Student: Which surface does this minibinder cover on its target, a DUF559 domain-containing protein from Bifidobacterium bifidum?

Target: MREFIDNAPYFLGKTACRTALQLVKANVLSPKESKARLVLLRHGLPDAEVNCHVDRAMFDSGKPMSLDIAWKHFKVAVEYDGDHHRTDKHQWRRDRKKRDRLRQLGWTIIVITADDIRDEVACAEFALNVARELTLRGCDVDFRVIAMTVEELARREKAADRKKRRESAV

Starting binder: NNNSSEEKERIKIQIEILEMMIRLVELEIEDVDEGSEEAKKAKEFLKAIKELKKFFEDNEDGDIDEEEVMDRVEEFEEDYEKFEQ

In silico complex, binder last:
């Protein structure tokens, strides 16, 4: 399997501050998804795309199917399932149709609830599950069993940005 | 009171993200020449991050108006754009 460590899309990309800005904005509307995304980053996973539109996946209305947290190149996604979605049958049917279609297109979709990010052990198990799926798809993940502190994460992201700048002629 | 607990967690997550951003900008300041335009922009943005963090810290009890939060985050995004330029 060819290693994807040289592929730019699986680390934070441009500047780590841009990722932090997007987390600040997302936390206003979707705090559990932002928590999940931060957990993954602190456990060493590469940054994901949020609200990712999936190519060639449309509802009957023509609206593109989107994913909360996705690594598009690897076709892995994480979706947060609030318990109250079960009381809205229209939303439940739409979610089911979306997941079936995306699985037919080769996506792995990891569905989590509040319990999956309740404490440090749950967070580590969630992050490990995501890391395993990404690794199976060829992503090189520097997984951390113990979540990095904010200071450690910031230093890691800065170092990754410096390496990317040196490797890029432009 | 589950609603109050969830609002406090939302605010704690915001503070954590802003702390990460502070450290990222401080590390950028270390990389640029003191007195440069880049250092000046980074220091101005650092002030904006700390002001937003203080806003959330002052409201940790969860009595934050969502429209005020959205307005402050939009202003903060403008501050980021000035820094990035």
């Amino acid at each position: 399997m060819r290693e994807f460590i040289d592929n730019a899309p699986y680390f934070l990309g441009k500047t780590a501050c841009r990722t932090a800005l997007q987390l600040v904005k997302a936390n206003v509307l979707s705090p559990k998804e932002s928590k999940a995304r931060l957990v993954l980053l602190r456990h060493g996973l590469p940054d994901a795309e949020v609200n990712c539109h999936v190519d060639r996946a449309m509802f009957d209305s023509g609206k593109p199917m989107s994913l909360d947290i996705a690594w598009k190149h690897f076709k892995v996604a994480v979706e947060y399932d609030g318990d109250h979605h079960r009381t809205d049958k229209h939303q439940w049917r739409r979610d089911r149709k979306k997941r079936d279609r995306l699985r037919q297109l080769g996506w792995t979709i990891i569905v989590i609830t509040a319990d999956d990010i309740r404490d440090e052990v749950a967070c580590a198990e969630f992050a490990l599950n995501v890391a395993r799926e990404l690794t199976l798809r060829g992503c090189d993940v520097d997984f951390r069993v113990i979540a990095m502190t904010v200071e450690e994460l910031a230093r890691r992201e800065k170092a990754a940005d410096r390496k990317k700048r040196r490797e890029s002629a432009v | 009171n589950n609603n109050s607990s969830e609002e406090k967690e939302r605010i704690k997550i915001q503070i954590e993200i802003l702390e990460m951003m502070i450290r990222l900008v401080e590390l950028e300041i270390e990389d640029v020449d003191e007195g440069s335009e880049e250092a000046k922009k980074a220091k101005e943005f650092l002030k904006a991050i700390k002001e937003l963090k203080k806003f959330f810290e002052d409201n940790e009890d969860g009595d934050i108006d969502e429209e005020e939060v959205m307005d402050r985050v939009e202003e903060f995004e403008e501050d980021y754009e000035k820094f990035e330029q």

Tutor: A helical surface, where nonpolar target residues such as Ala20, Leu21 and Val24 are bordered by charged ones. The binder's first and third helices lie against it. All structures and binding outcomes here are computed predictions, not assay measurements. Each candidate is compared with its parent, the best design so far.

Student: What comes of the binder mutations Arg10→Gln + Glu28→Asp?

Tutor: The candidate outperforms the start in silico and becomes the parent. On the first helix, Gln10 keeps arginine's backbone hydrogen bond to target Asn27 and its contact with target Pro31, adding a hydrogen bond to Asn27's backbone. Asp28 forms a salt bridge with target Lys158, which glutamate only grazes. Either mutation could be responsible.

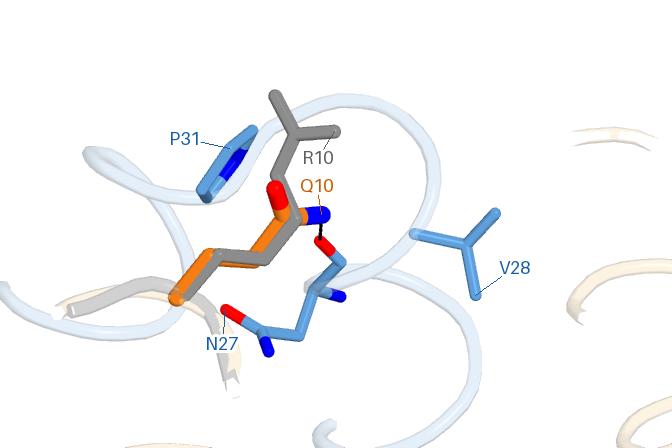
Arg10→Gln, with the old side chain gray, the new one orange, and target Asn27, Val28 and Pro31 blue. Here and below, any dashes link polar atoms that lie close in one sampled model; the discussion ignores those that don't recur across predictions.

Student: And Phe83→Ile, on the third helix?

Tutor: It underperforms heavily in silico and is dropped. Phenylalanine only brushes target Cys17, and isoleucine has no lasting contact. Elsewhere, packing on target Ala20 and Val28 disappears, suggesting a shifted fit, though the local contacts hardly explain such a decline.

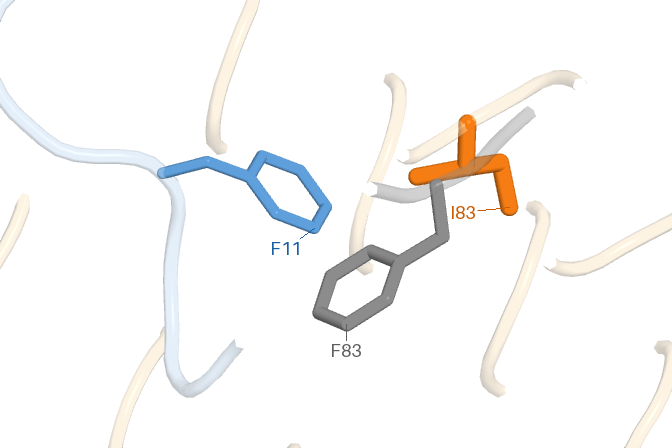
Phe83→Ile with target Phe11, the old binder overlaid on the new pose.

Student: How does Gln10→Met fare?

Tutor: It outperforms the parent in silico and is kept. Methionine gives up the bond to target Asn27's backbone but packs against that residue, retaining its own backbone hydrogen bond and the contact with target Pro31. A flexible nonpolar chain seems to suit this spot.

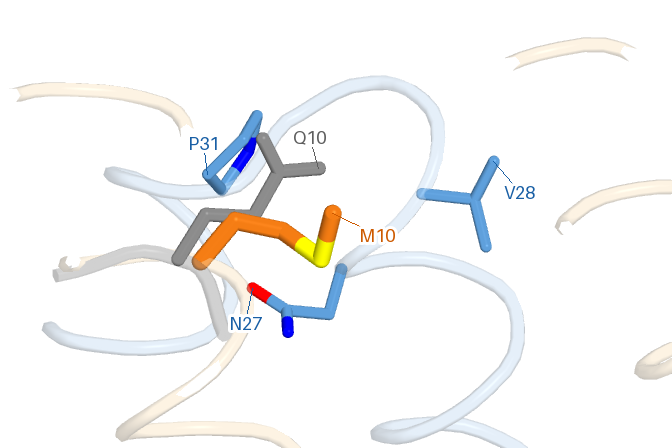
Gln10→Met beside target Asn27, Val28 and Pro31.

Student: What about Arg23→Tyr, on the first helix?

Tutor: In silico it underperforms by a wide margin, so arginine stays. Arginine lies against target Glu151 and Ala154 and pairs with the glutamate's charge, despite positive target Arg155 nearby. With tyrosine the binder cannot be placed reliably, so a poor fit for the ring is only a guess.

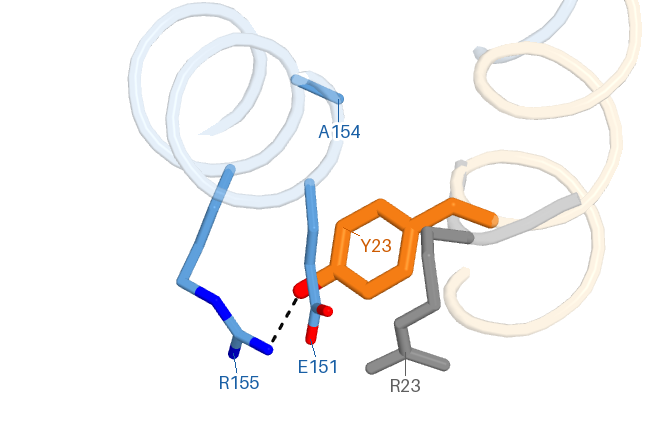
Arg23→Tyr with target Glu151, Ala154 and Arg155.

Student: And Ile13→Asn, on the same helix?

Tutor: This candidate outperforms in silico and takes over as parent. Asparagine preserves isoleucine's packing against target Asn27 and Lys35, reaches target Leu38, and hydrogen-bonds to the target's Asn27 and Pro31 backbone. Its amide probably satisfies polar groups that a hydrocarbon can only cover.

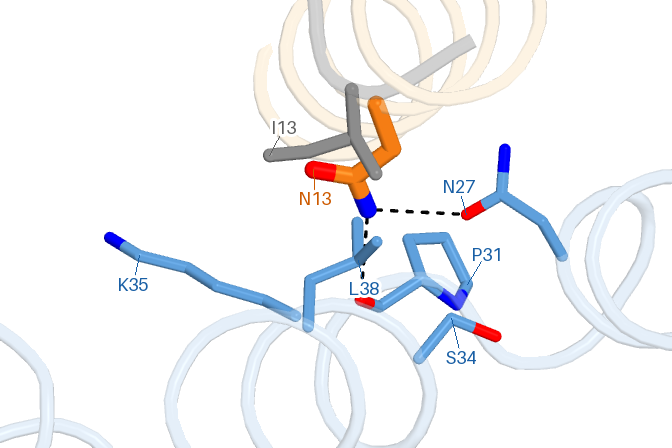
Ile13→Asn among target Asn27, Pro31, Lys35 and Leu38.

Student: What happens with Glu16→Pro + Glu77→Lys?

Tutor: The pair underperforms severely in silico, and neither is kept. Pro16 touches target Leu38 but loses glutamate's salt bridge to target Arg42, and proline can distort a helix. On the third helix, Lys77 replaces a salt bridge to target Lys25 with a like charge. Either could hurt, and their shares cannot be separated.

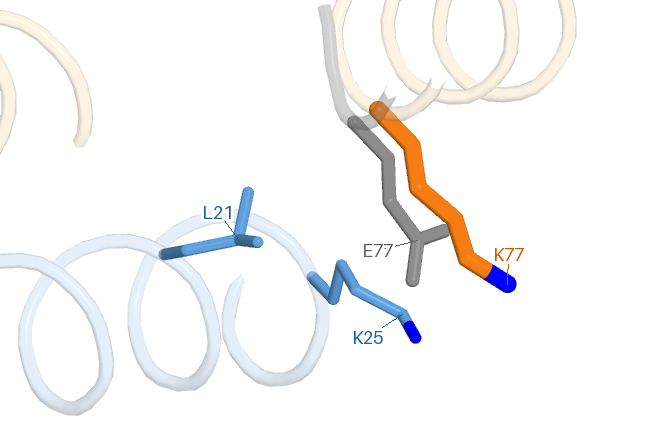
Glu77→Lys beside target Leu21 and Lys25.

Student: How about Ile17→Phe?

Tutor: It underperforms in silico, leaving the parent in place. From the first helix, isoleucine rests on target Ala20, Leu23, Val24 and Leu38. The ring leaves Ala20 and reaches the target's polar Asn27 and Ser34, while binder Asn13 loses some packing. The extra bulk may crowd that neighbour.

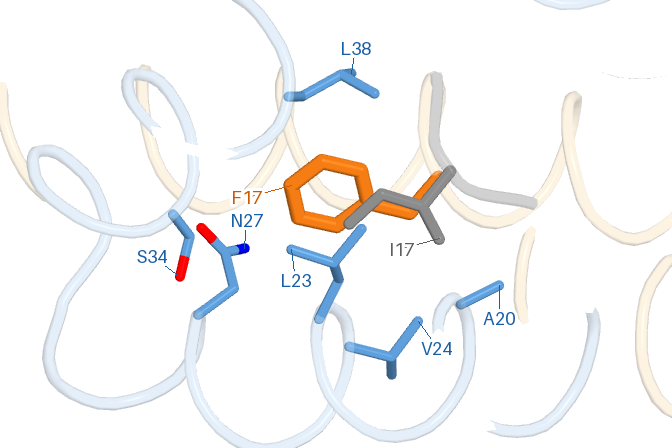
Ile17→Phe among target Ala20, Leu23, Val24, Asn27, Ser34 and Leu38.

Student: And Leu24→Trp + Val73→Pro?

Tutor: Together they underperform in silico and are discarded. On the first helix, Trp24 trades contact with target Cys17 for a hydrogen bond to target Glu157. Pro73 keeps target Val24 but loses valine's contacts with target Lys25 and Val28, and may bend the third helix. Neither mutation is isolated here.

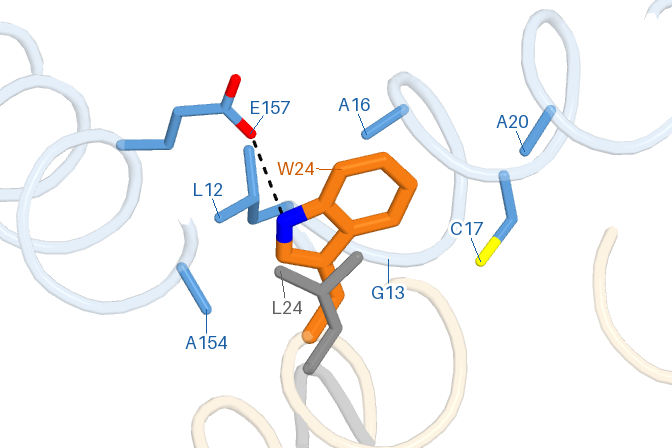
Leu24→Trp near target Ala16, Cys17, Ala154 and Glu157.

Student: What does Val32→Met do?

Tutor: It ties with the parent in silico and is not adopted. This loop position makes no persistent target contact with either side chain, which probably explains the tie.

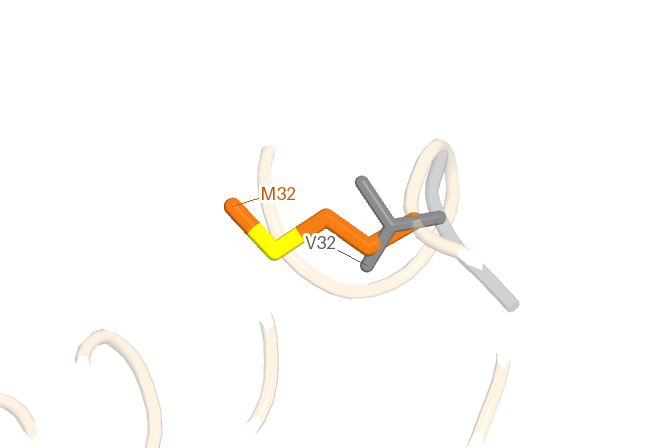
Val32→Met, with no target residue near enough to draw.

Student: And Glu9→Asp + Arg23→Gln?

Tutor: The result is about level in silico, so the parent stands. On the first helix, the shorter Asp9 keeps the salt bridge to target Lys32 but loses the one to target Lys35. Gln23 still touches target Glu151, without charge pairing. Both lost bridges look dispensable, although the mutations could offset each other.

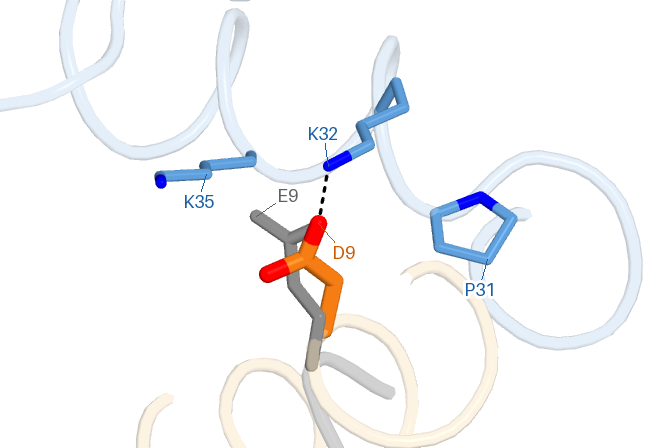
Glu9→Asp beside target Pro31, Lys32 and Lys35.

Student: What about Phe76→Trp, on the third helix?

Tutor: It greatly underperforms in silico, and phenylalanine remains. Both rings contact target Leu21, but with tryptophan, binder Leu24 loses target Cys17 and binder Val73 loses target Lys25, while other contacts appear. The larger ring may change how the helices sit.

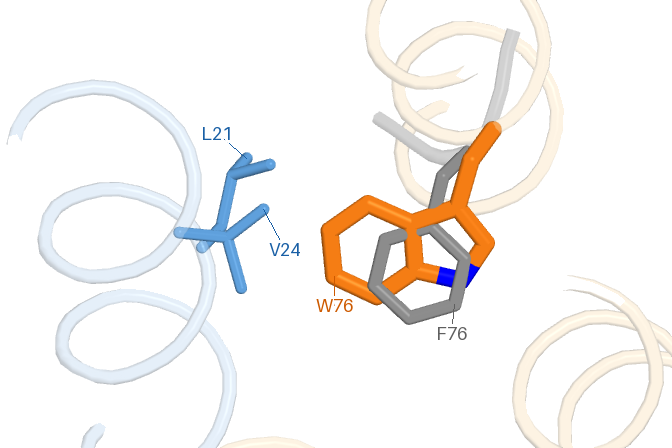
Phe76→Trp beside target Leu21 and Val24.

Student: How does Leu24→Asn compare?

Tutor: It roughly matches the parent in silico, without replacing it. Asparagine keeps target Ala154, loses leucine's contacts with target Ala16 and Cys17, and hydrogen-bonds to target Glu157. The polar gain may balance the lost packing.

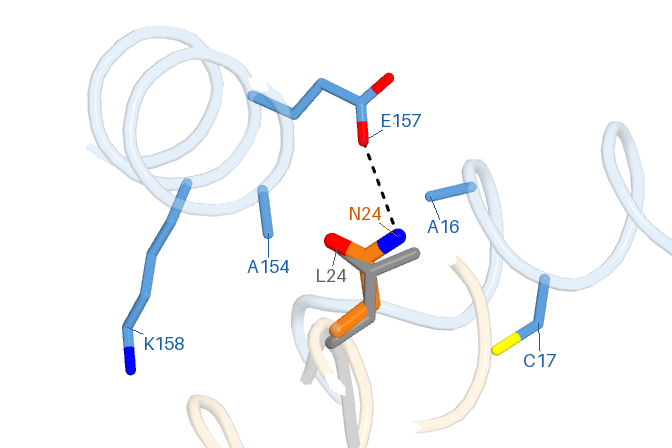
Leu24→Asn near target Ala16, Cys17, Ala154 and Glu157.

Student: And Met10→Ile?

Tutor: Isoleucine underperforms sharply in silico, so methionine stays. The backbone hydrogen bond and the contact with target Pro31 survive, but packing on target Asn27 and Val28 goes. Binder Asn13 also loses its bond to Pro31's backbone. Being nonpolar seems insufficient, perhaps because this site favors a longer, unbranched chain.

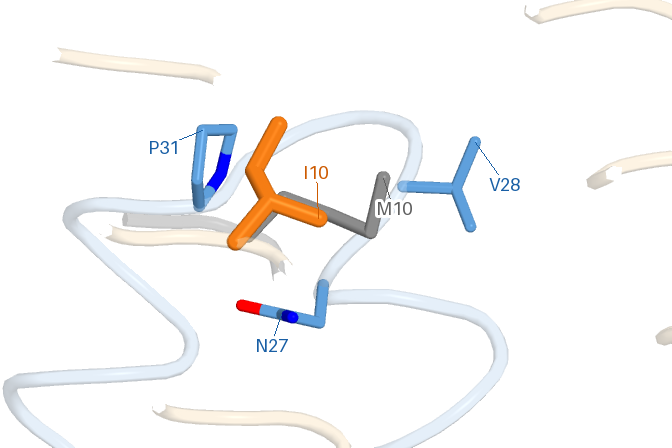
Met10→Ile beside target Asn27, Val28 and Pro31.

Student: What comes of Glu6→Asp?

Tutor: Little changes in silico, and the parent is retained. Early in the first helix, glutamate only skims target Pro31, and aspartate skims target Pro31 and Lys32, so there seems little at stake.

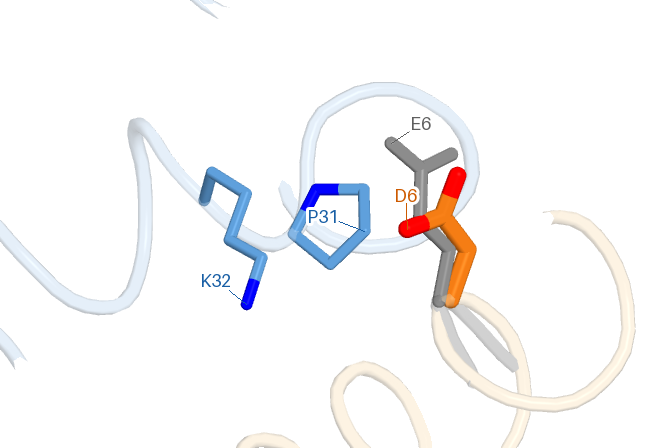
Glu6→Asp near target Pro31 and Lys32.

Student: And Arg23→Lys?

Tutor: It performs on a par with the parent in silico and is not carried forward. Lysine touches target Glu151 with neither arginine's salt bridge nor its closeness to target Arg155. Considering glutamine and tyrosine too, flexibility may matter more here than charge.

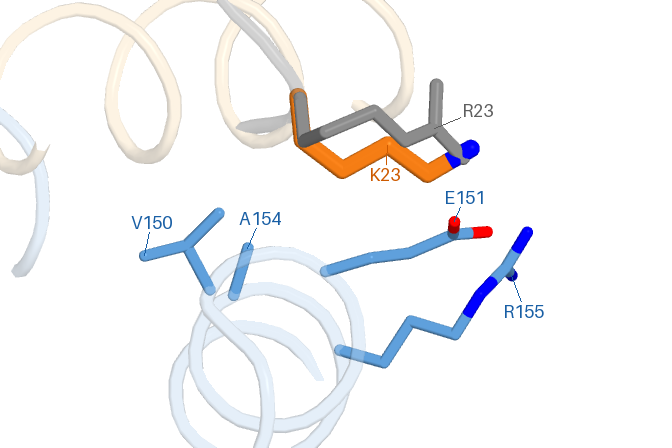
Arg23→Lys with target Val150, Glu151, Ala154 and Arg155.

Student: Which design is best overall?

Tutor: The one carrying Arg10→Met + Ile13→Asn + Glu28→Asp. It far outperforms the start in silico, with a confidently predicted interface. Asp28's own contribution is uncertain, since its salt bridge is not among the final contacts.

Final binder: NNNSSEEKEMIKNQIEILEMMIRLVELDIEDVDEGSEEAKKAKEFLKAIKELKKFFEDNEDGDIDEEEVMDRVEEFEEDYEKFEQ

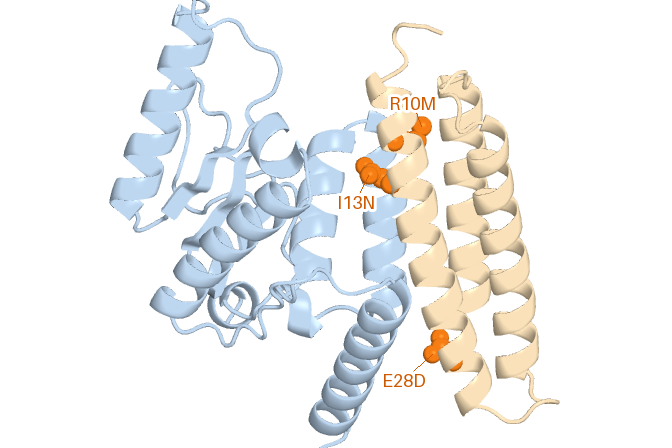
The final complex, with the target pale blue, the binder pale orange, and side chains differing from the start as orange spheres.

Student: So what does this target want from a binder?

Tutor: The predictions favor flexible, unbranched methionine at binder position 10 and a small hydrogen-bonding amide at 13, both around target Asn27 and Pro31. They favor keeping binder Ile17 and Phe76 on the nonpolar patch, and Phe83 despite its faint contact. Binder Val73 and the acids at 16 and 77, facing target Arg42 and Lys25, also look worth keeping, though that evidence comes from paired mutations.

Binder position 23 accepts flexible polar chains, and 6, 24 and 32 show some latitude. The predictions argue against bigger rings at 17 and 76, tyrosine at 23, isoleucine at 10 or 83 and, less certainly, prolines within the helices or a positive charge facing target Lys25.